The target is RNA polymerase subunit sigma from Blautia.

Target sequence: MKKEEFIEEVRAVEEMLYHTALSVLRNETDTADAVQEALLKAYENLPSLREERYFRSWLVRIFLNECYRIQRHQKKILAYEEYMDQEEAEQAASYSELYQAILLLPREQRVAVSLFYIDGFSIEEISRITGTRKSTVKTRLYRARTRLRELLGDKEEVTC

Starting minibinder sequence: SEHERRAKNKIRQELFALALRLEAHGLKDLKEIRKRLIAKGIKLFMEKGFSKKEAEEFAKEQADIVMAAFDKLDN

The two are predicted to dock like this:
């Protein structure tokens, strides 16, 4: 894949990558940094992509790995600065109601929901991307759907 | 186009949220859920500047994606 083709493919999926990273990191600044770093790593690792049909799942896996790297670093910093209060409640009002609810889920459920419902990956693809069994992916998705129903069902915006 | 792609992604998320809310409030009729997703989708696409014909086409497409994802998980 040439550089111009890579750029075109990334533009086709950039919102997908942003939303996936945001579901993991819960922070817009870190999400922007993760997207930028993951794109650099993906371009450097283009020779590892054997078939172009796997581009989306291959790219998302690189992105998730970068998000996890950043999140591990944040946990170390927070542990050393135990008096800093890091609240999820300061999330931008521009987050969709769905994304606000997703951010309240446990991380593994956030990742599964984002990949499945937002990004459109199959359960088999998510299993490969995350390195987890398909049965575990289904359980995470089922629990996430139940919790999201509760969170969104408390809102009064059920009108058409 | 990029405008079209961005709109589809955003509106699919809104339709997914609506499907969950409808389900939470006891609506179990998948045909009725799909109908409401399409109606909401048409409104949302037209607010983003698409023609009514385009909004109807895109709303049906996005609603079917949401309904298919629910079906795949239940199977």
């Amino acid at each position: 894949m040439k550089k111009e083709e890579f750029i075109e493919e990334v533009r086709a999926v950039e919102e997908m990558l942003y939303h996936t990273a945001l579901s993991v990191l819960r922070n817009e600044t870190d999400t922007a940094d993760a997207v930028q770093e993951a794109l650099l790593k993906a371009y450097e690792n283009l020779p590892s992509l054997r078939e172009e049909r796997y581009f989306r799942s291959w790219l998302v896996r690189i992105f998730l790995n970068e998000c996890y790297r950043i999140q591990r670093h944040q946990k170390k910093i927070l542990a050393y600065e135990e008096y800093m209060d890091q609240e999820e409640a300061e999330q931008a009002a521009s987050y969709s109601e769905l994304y606000q609810a997703i951010l309240l889920l446990p991380r593994e459920q956030r990742v599964a929901v984002s990949l499945f419902y937002i990004d459109g990956f199959s359960i088999e693809e998510i299993s490969r991307i995350t390195g987890t069994r398909k049965s575990t992916v289904k359980t995470r998705l089922y629990r996430a759907r139940t919790r999201l129903r509760e969170l969104l069902g408390d809102k009064e915006e059920v009108t058409c | 186009s990029e405008h079209e792609r961005r709109a589809k992604n955003k509106i699919r998320q809104e339709l997914f949220a609506l499907a969950l809310r409808l389900e939470a409030h006891g609506l179990k009729d998948l045909k009725e859920i799909r109908k409401r997703l399409i109606a909401k989708g048409i409104k949302l696409f037209m607010e983003k500047g698409f023609s009514k014909k385009e909004a109807e086409e895109f709303a049906k497409e996005q609603a079917d994606i949401v309904m298919a994802a629910f079906d795949k998980l239940d199977n």

All structures and binding outcomes described here are computed, and none has been measured.

With E23Y, the predicted affinity of the binder falls below that of the reference, meaning the best design so far, here the starting sequence. E23, on binder helix 1, lies against target R149 and forms a salt bridge with it. Tyrosine has no negative charge to offer the arginine, which may explain the loss, but the mutant cannot be placed reliably on the target, so its contacts are unknown. E23 stays.

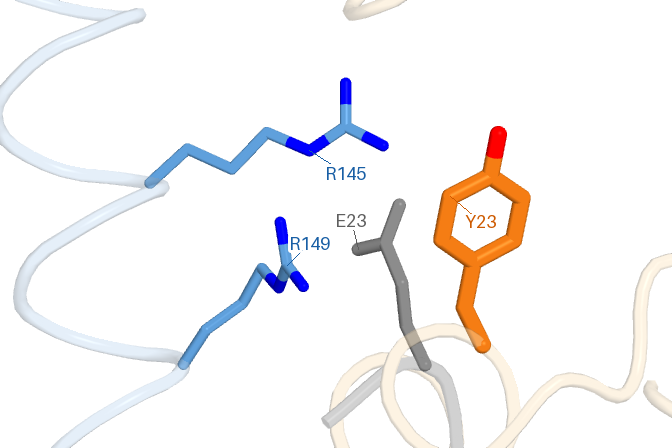
E23Y beside target R145 and R149, with the old side chain gray, the new one orange and target residues blue, as in every close-up. Here and below, any dashes link polar atoms that lie close in one sampled model; some don't hold up in repeat predictions, and the text doesn't count them.

The R6K mutant's computed affinity stays about level with the reference. R6, on binder helix 1, forms a salt bridge with target E15, whereas the shorter lysine only grazes that glutamate. The bridge apparently contributes little, and the reference is unchanged.

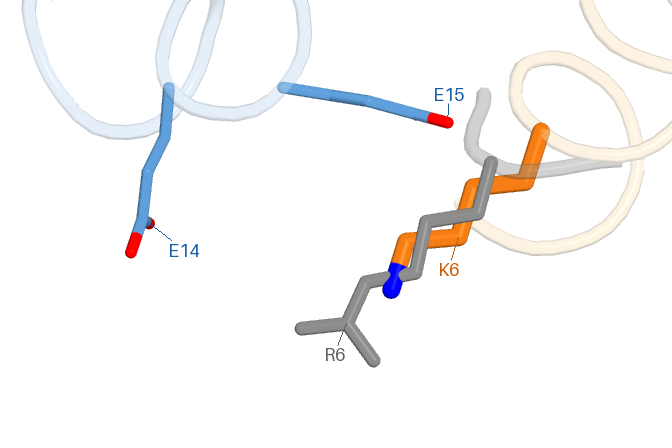
R6K on the binder, with target E14 and E15.

With R6K/A69K, the modelled complex remains about as strong as before. Binder K6 again hardly reaches target E15. On helix 3, binder A69 rests against target F116 and Y117; lysine keeps these contacts, reaches G120 and hydrogen-bonds to the target backbone at F116 and F121. Binder A17 also meets target L98, and binder F70 gains a backbone hydrogen bond with target R145. Since R6K alone is neutral, these additions seem to bring no net benefit. Neither mutation is kept.

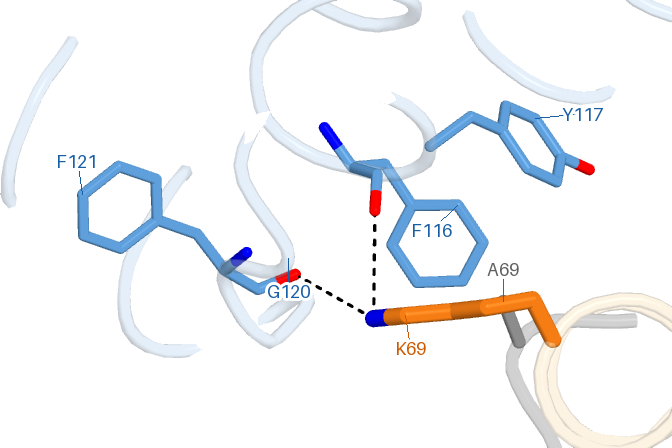
A69K with target F116, Y117, G120 and F121.

It seems that R6W, when placed in the reference, is inconsequential for predicted binding. Tryptophan gives up the salt bridge to target E15 and makes only glancing contact there. A flexible cation and a bulky aromatic can both replace the arginine, which suggests that binder position 6 is permissive. R6 remains.

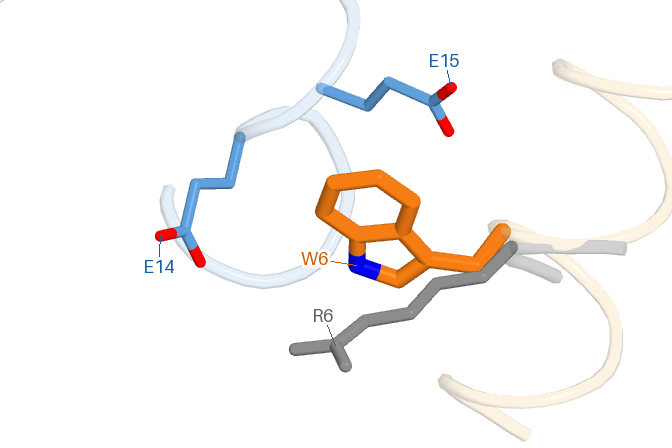
R6W near target E14 and E15.

For E57A, the computed effect on binding is neutral. Neither glutamate nor alanine at this site on binder helix 3 makes a lasting contact with the target. Binder R21 loses its contact with target V158 at no evident cost, and the reference stands.

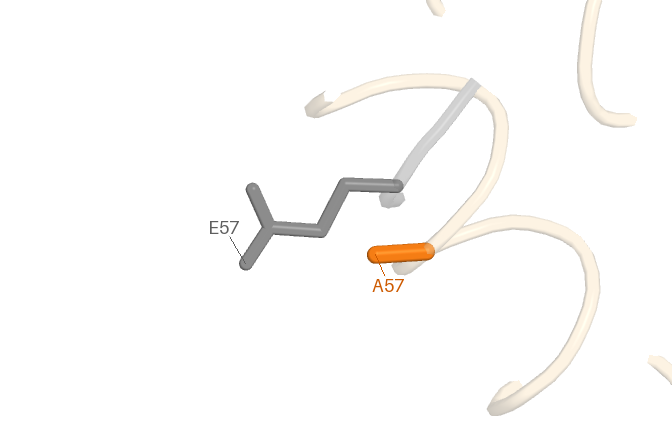
E57A, with no target residue near enough to be drawn.

Now, when it comes to N9R, predicted binding stays about where it was. N9, on binder helix 1, scarcely meets target E15, while the longer arginine lies against it and forms a salt bridge. Binder F16 also picks up target L148. As at position 6, pairing a charge with target E15 seems to be worth little, and N9R is not carried forward.

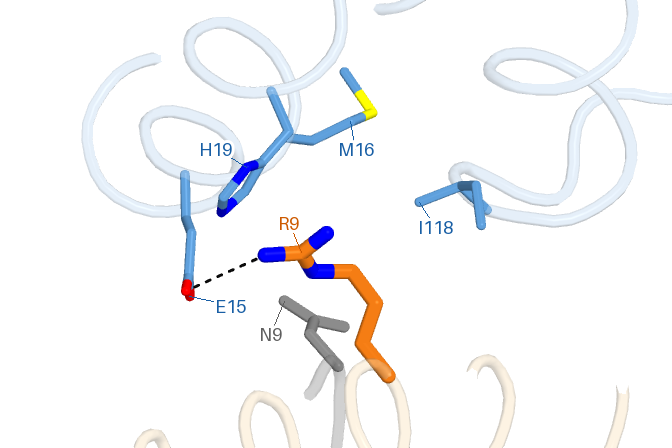
N9R with target E15, M16, H19 and I118.

With H25S, the expected affinity is essentially unchanged. H25, on binder helix 1, touches target G153 and V158 and hydrogen-bonds to the G153 backbone. The small serine only brushes V158, so the histidine's contacts look dispensable. With nothing gained, the reference keeps H25.

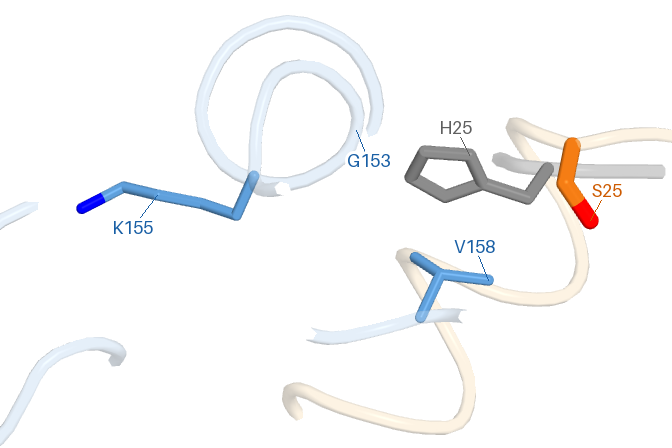
H25S beside target G153, K155 and V158.

The K10F mutant's predicted affinity rises far above the reference. K10, on binder helix 1, has no stable partner, but phenylalanine settles against S96 in a target loop. Its neighbours join in: binder Q13 and E14 both contact S96, and Q13 hydrogen-bonds to it, although binder R21 loses its packing against target L152. A plausible reading is that the rigid ring gives the loop a surface to rest on and so helps nearby polar contacts form. K10F becomes the reference.

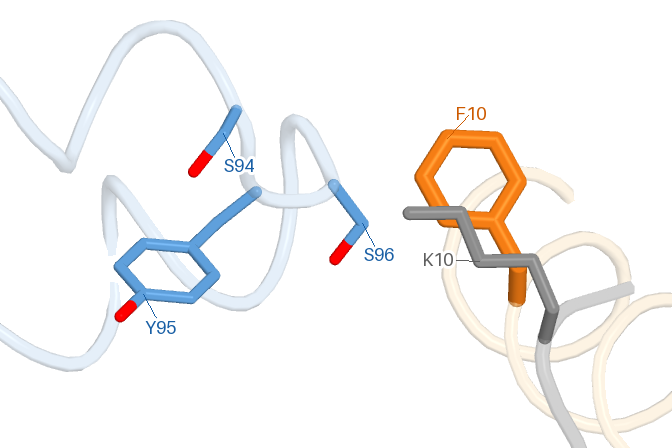
K10F with target S94, Y95 and S96.

Owing to L22Y/E23Y, the modelled complex weakens greatly. In the current reference, binder L22 has no persistent target contact, while E23 forms salt bridges with target R145 and R149. The mutant yields no trustworthy bound structure. Removing the acid from between these arginines is a likely cause, given that E23Y alone was harmful earlier, but the share of L22Y is unknown. Both mutations are dropped.

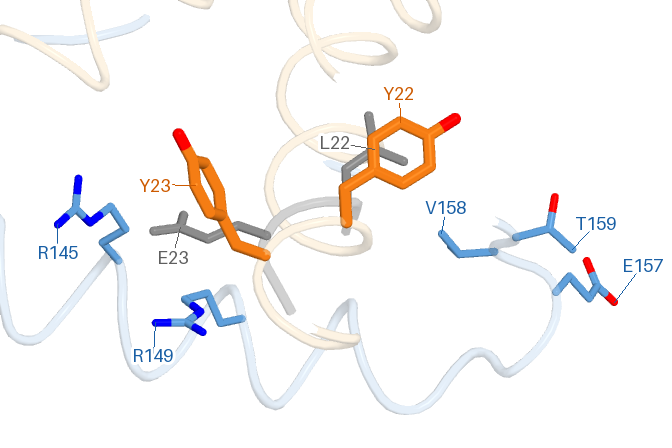
L22Y/E23Y with target R145, R149, E157, V158 and T159.

It seems that E14K is strongly unfavorable to predicted binding. E14, on binder helix 1, touches target S96 and hydrogen-bonds to the backbone of target E97, despite lying near that residue's negative charge. Charge alone would therefore argue for lysine. However, glutamate can accept a hydrogen bond from a backbone amide and lysine's side chain cannot, which may matter more. The mutant's placement is too uncertain to confirm this, and E14 stays.

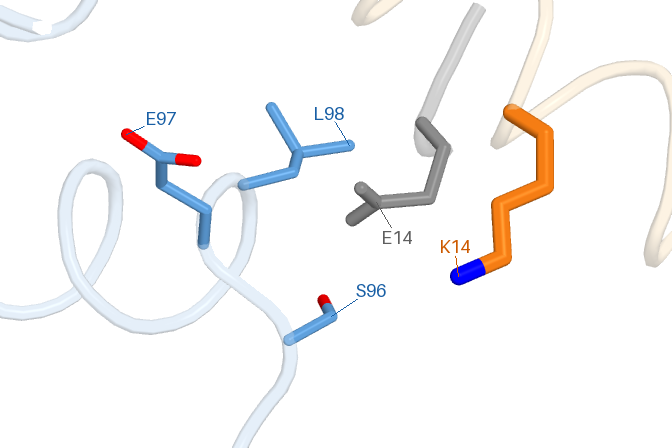
Binder E14K beside target S96, E97 and L98.

For F10L/A24W, the computed effect on binding is very unfavorable. Leucine at binder position 10 fails to hold target S96, while tryptophan at 24 lies against target R149 as alanine did. Binder E14 also lets go of target S96, A17 of target L98, and N9 of its hydrogen bond to target E15. New contacts from binder R6, L18 and L20 to target E15, E157 and R145, respectively, do not compensate. Loss of the hold on S96 fits the K10F result, but neither mutation is tested alone, and neither is kept.

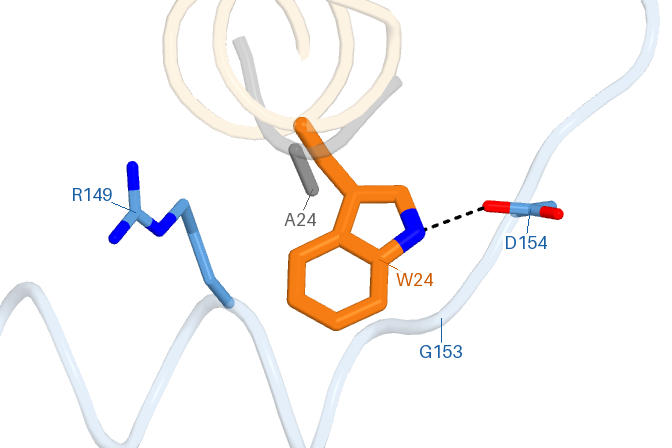
A24W with target R149, G153 and D154.

When it comes to A19Y, predicted binding gets better. A19, on binder helix 1, makes no regular contact with the target, and tyrosine only just reaches target R145. Meanwhile binder R5 loses a salt bridge to target E15, and binder L20 loses contact with target R149. These contacts do not explain the gain. The reference now carries K10F/A19Y.

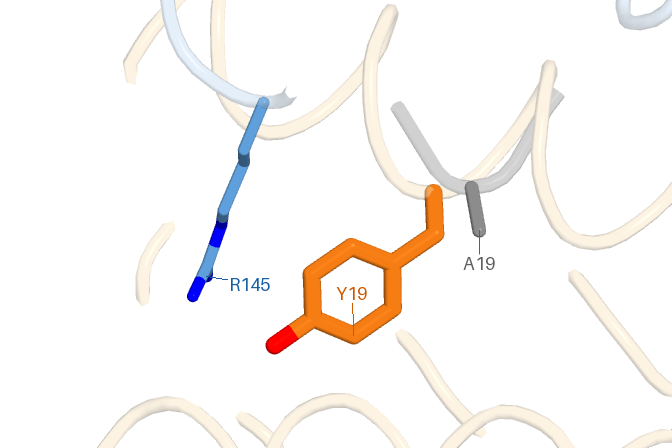
A19Y near target R145.

With E14K/R21K, the modelled affinity falls. Binder K14 loses the glutamate's contact with target S96 and its hydrogen bond to the E97 backbone. Binder K21 preserves the arginine's salt bridges to target E97 and E157, but touches target L152 without hydrogen-bonding to its backbone. Binder A17 also comes away from target L98 and L152. E14K is the natural suspect from its earlier result, though R21K is not tested alone. The reference is unchanged.

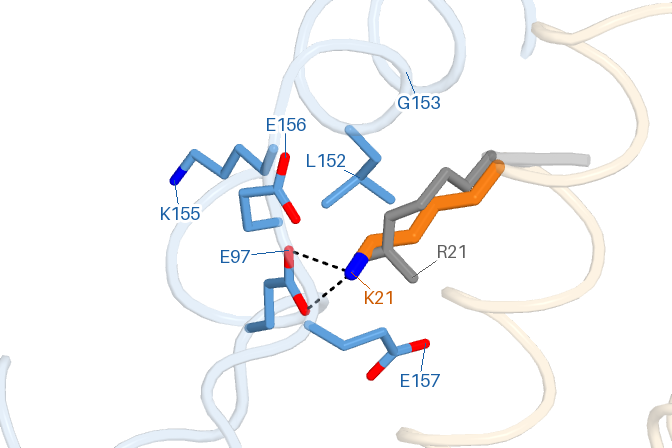
R21K with target E97, L152, G153, K155, E156 and E157.

The L73W mutant's predicted affinity sinks far below the reference. L73, on binder helix 3, nestles against the hydrophobic target residues F116 and L141. Tryptophan retains both, adds target R145 and hydrogen-bonds to the L141 backbone, and binder R5 regains its bridge to target E15. Yet binder A69 shifts from target F116 to Y117, and binder F70 loses Y117. The large ring probably disturbs the seating of helix 3, so L73 is retained.

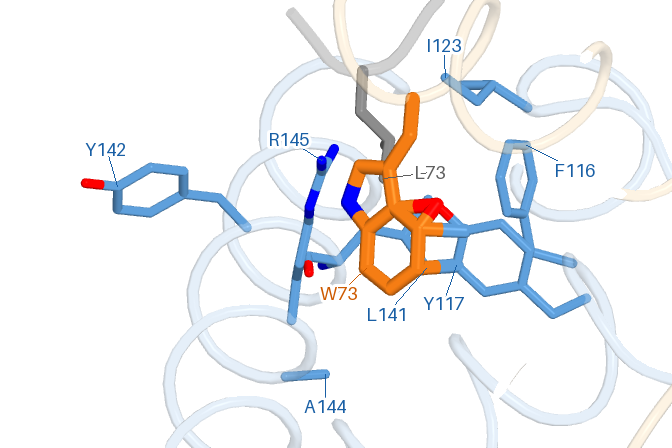
L73W among target F116, Y117, I123, L141, Y142, A144 and R145.

Owing to A17S/D74N, the computed complex weakens sharply. A17, on binder helix 1, sits against target L98 and L152, and serine trades this nonpolar packing for a hydrogen bond to the L98 backbone. On helix 3, the salt bridge from binder D74 to target R145 becomes a hydrogen bond from neutral asparagine. Binder L20 regains target R149. Either a hydroxyl among leucines or the missing charge could be costly, and this mutant cannot separate the two. Neither mutation goes forward.

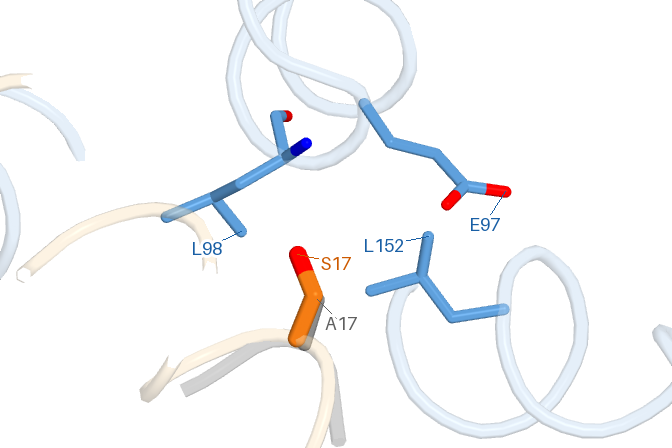
A17S with target E97, L98 and L152.

Placed in the reference, F16V/K72E appears favorable to predicted binding. On binder helix 1, the smaller valine keeps phenylalanine's contacts with target L98 and Y117. On helix 3, binder K72 has no settled partner, whereas glutamate lies against target S122 and I123 and hydrogen-bonds to the I123 backbone. Binder R12 gains a hydrogen bond to the backbone of target I118, L20 recovers target R149, and H25 leaves target G153. A carboxylate suits an exposed backbone amide, which may account for the gain, but the credit belongs to the pair. Both join the reference.

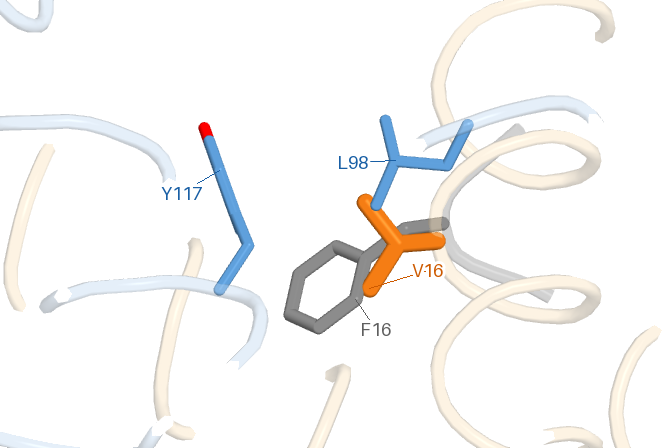
F16V beside target L98 and Y117.

For L73F, the modelled effect on binding is unfavorable. Phenylalanine keeps leucine's contacts with target F116 and L141 and adds Y142 and R145, but neighbouring binder E72 no longer rests against target I123. Both aromatics tried here touch more of the target while costing a neighbour its packing, which suggests a site sized for leucine. L73 stays.

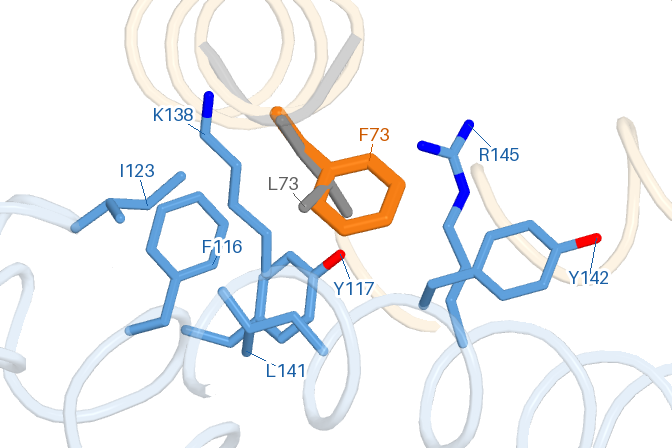
L73F among target F116, Y117, I123, K138, L141, Y142 and R145.

Now, when it comes to R21W, expected binding stays about the same. Binder R21 forms a salt bridge with target E97 and a hydrogen bond to the L152 backbone. Tryptophan instead lies along target G153 and E157 and hydrogen-bonds to the K155 backbone. Binder H25 regains its packing and hydrogen bond at target G153, and binder E14 is no longer close to the like charge of target E97. Gains and losses seem to cancel, and the reference keeps R21.

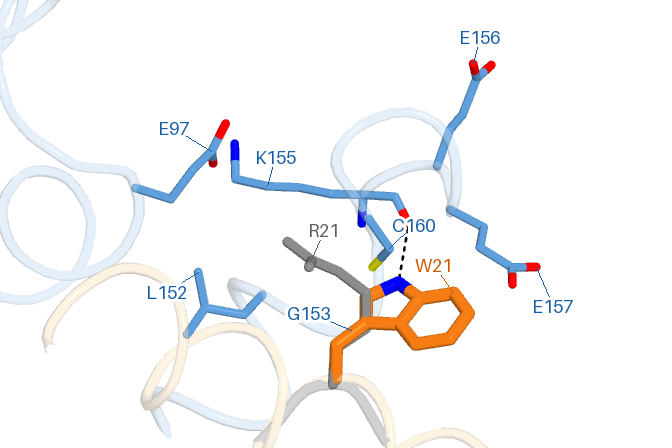
R21W with target E97, L152, G153, K155, E156, E157 and C160.

With R21L, the predicted affinity falls. Leucine touches target G153, as binder H25 now does, but the arginine's salt bridge and backbone hydrogen bond are gone, and binder L20 loses target R149. Unlike tryptophan, leucine has no side-chain donor with which to make a replacement hydrogen bond, which may be the difference. R21L is set aside.

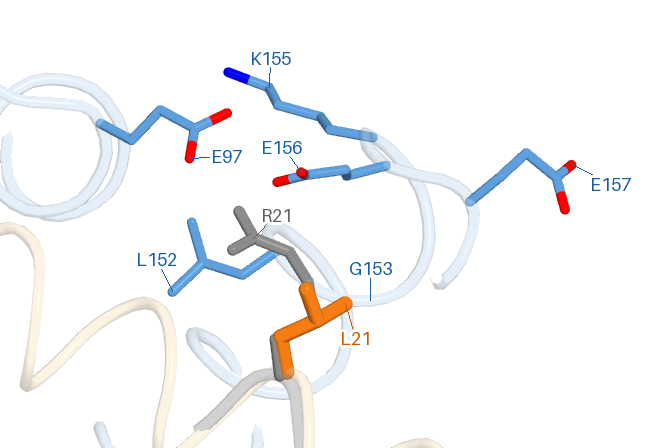
R21L with target E97, L152, G153, K155, E156 and E157.

The best design overall is K10F/F16V/A19Y/K72E. It is predicted to bind far better than the starting sequence, and its interface is modelled with confidence.

Final sequence: SEHERRAKNFIRQELVALYLRLEAHGLKDLKEIRKRLIAKGIKLFMEKGFSKKEAEEFAKEQADIVMAAFDELDN

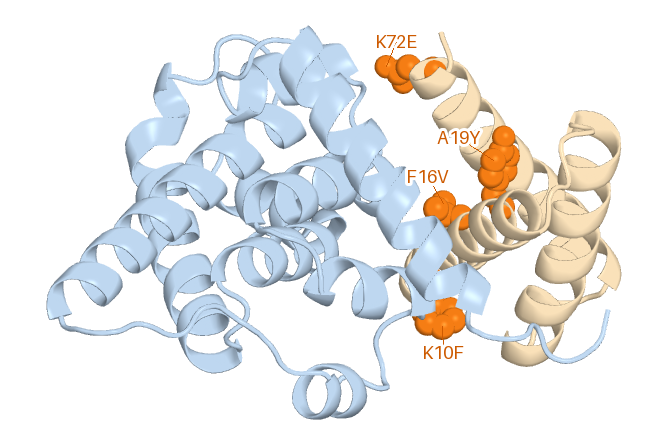
The whole final complex, with the target pale blue, the binder pale orange and the side chains that differ from the start as orange spheres.

Against this target, the predictions favor a binder that presents nonpolar side chains from helices 1 and 3, with well-placed polar groups around them. On helix 1, they favor phenylalanine at 10 and glutamine at 13 against target S96, and glutamate at 14 for the backbone of target E97. Binder V16, A17 and L20 cover target L98, Y117, L148 and L152. Tyrosine is preferred to alanine at 19 for unclear reasons, and position 21 does better with arginine or tryptophan, both hydrogen-bond donors, than with leucine.

On helix 3, the favored arrangement puts binder F70 against target Y117 and a leucine at 73 against target F116 and L141. Glutamate at 72, tested only together with V16, reaches the backbone of target I123. Acids at binder positions 23 and 74 complement the positive patch formed by target R145 and R149.

The predictions argue against tyrosine at 23, lysine at 14 and large aromatics at 73, and against the pairs F10L/A24W and A17S/D74N. They are largely indifferent to the mutations tried at binder positions 6, 9, 25, 57 and 69. Extra contacts alone do not ensure better predicted binding, so a side chain is best judged together with what it does to its neighbours.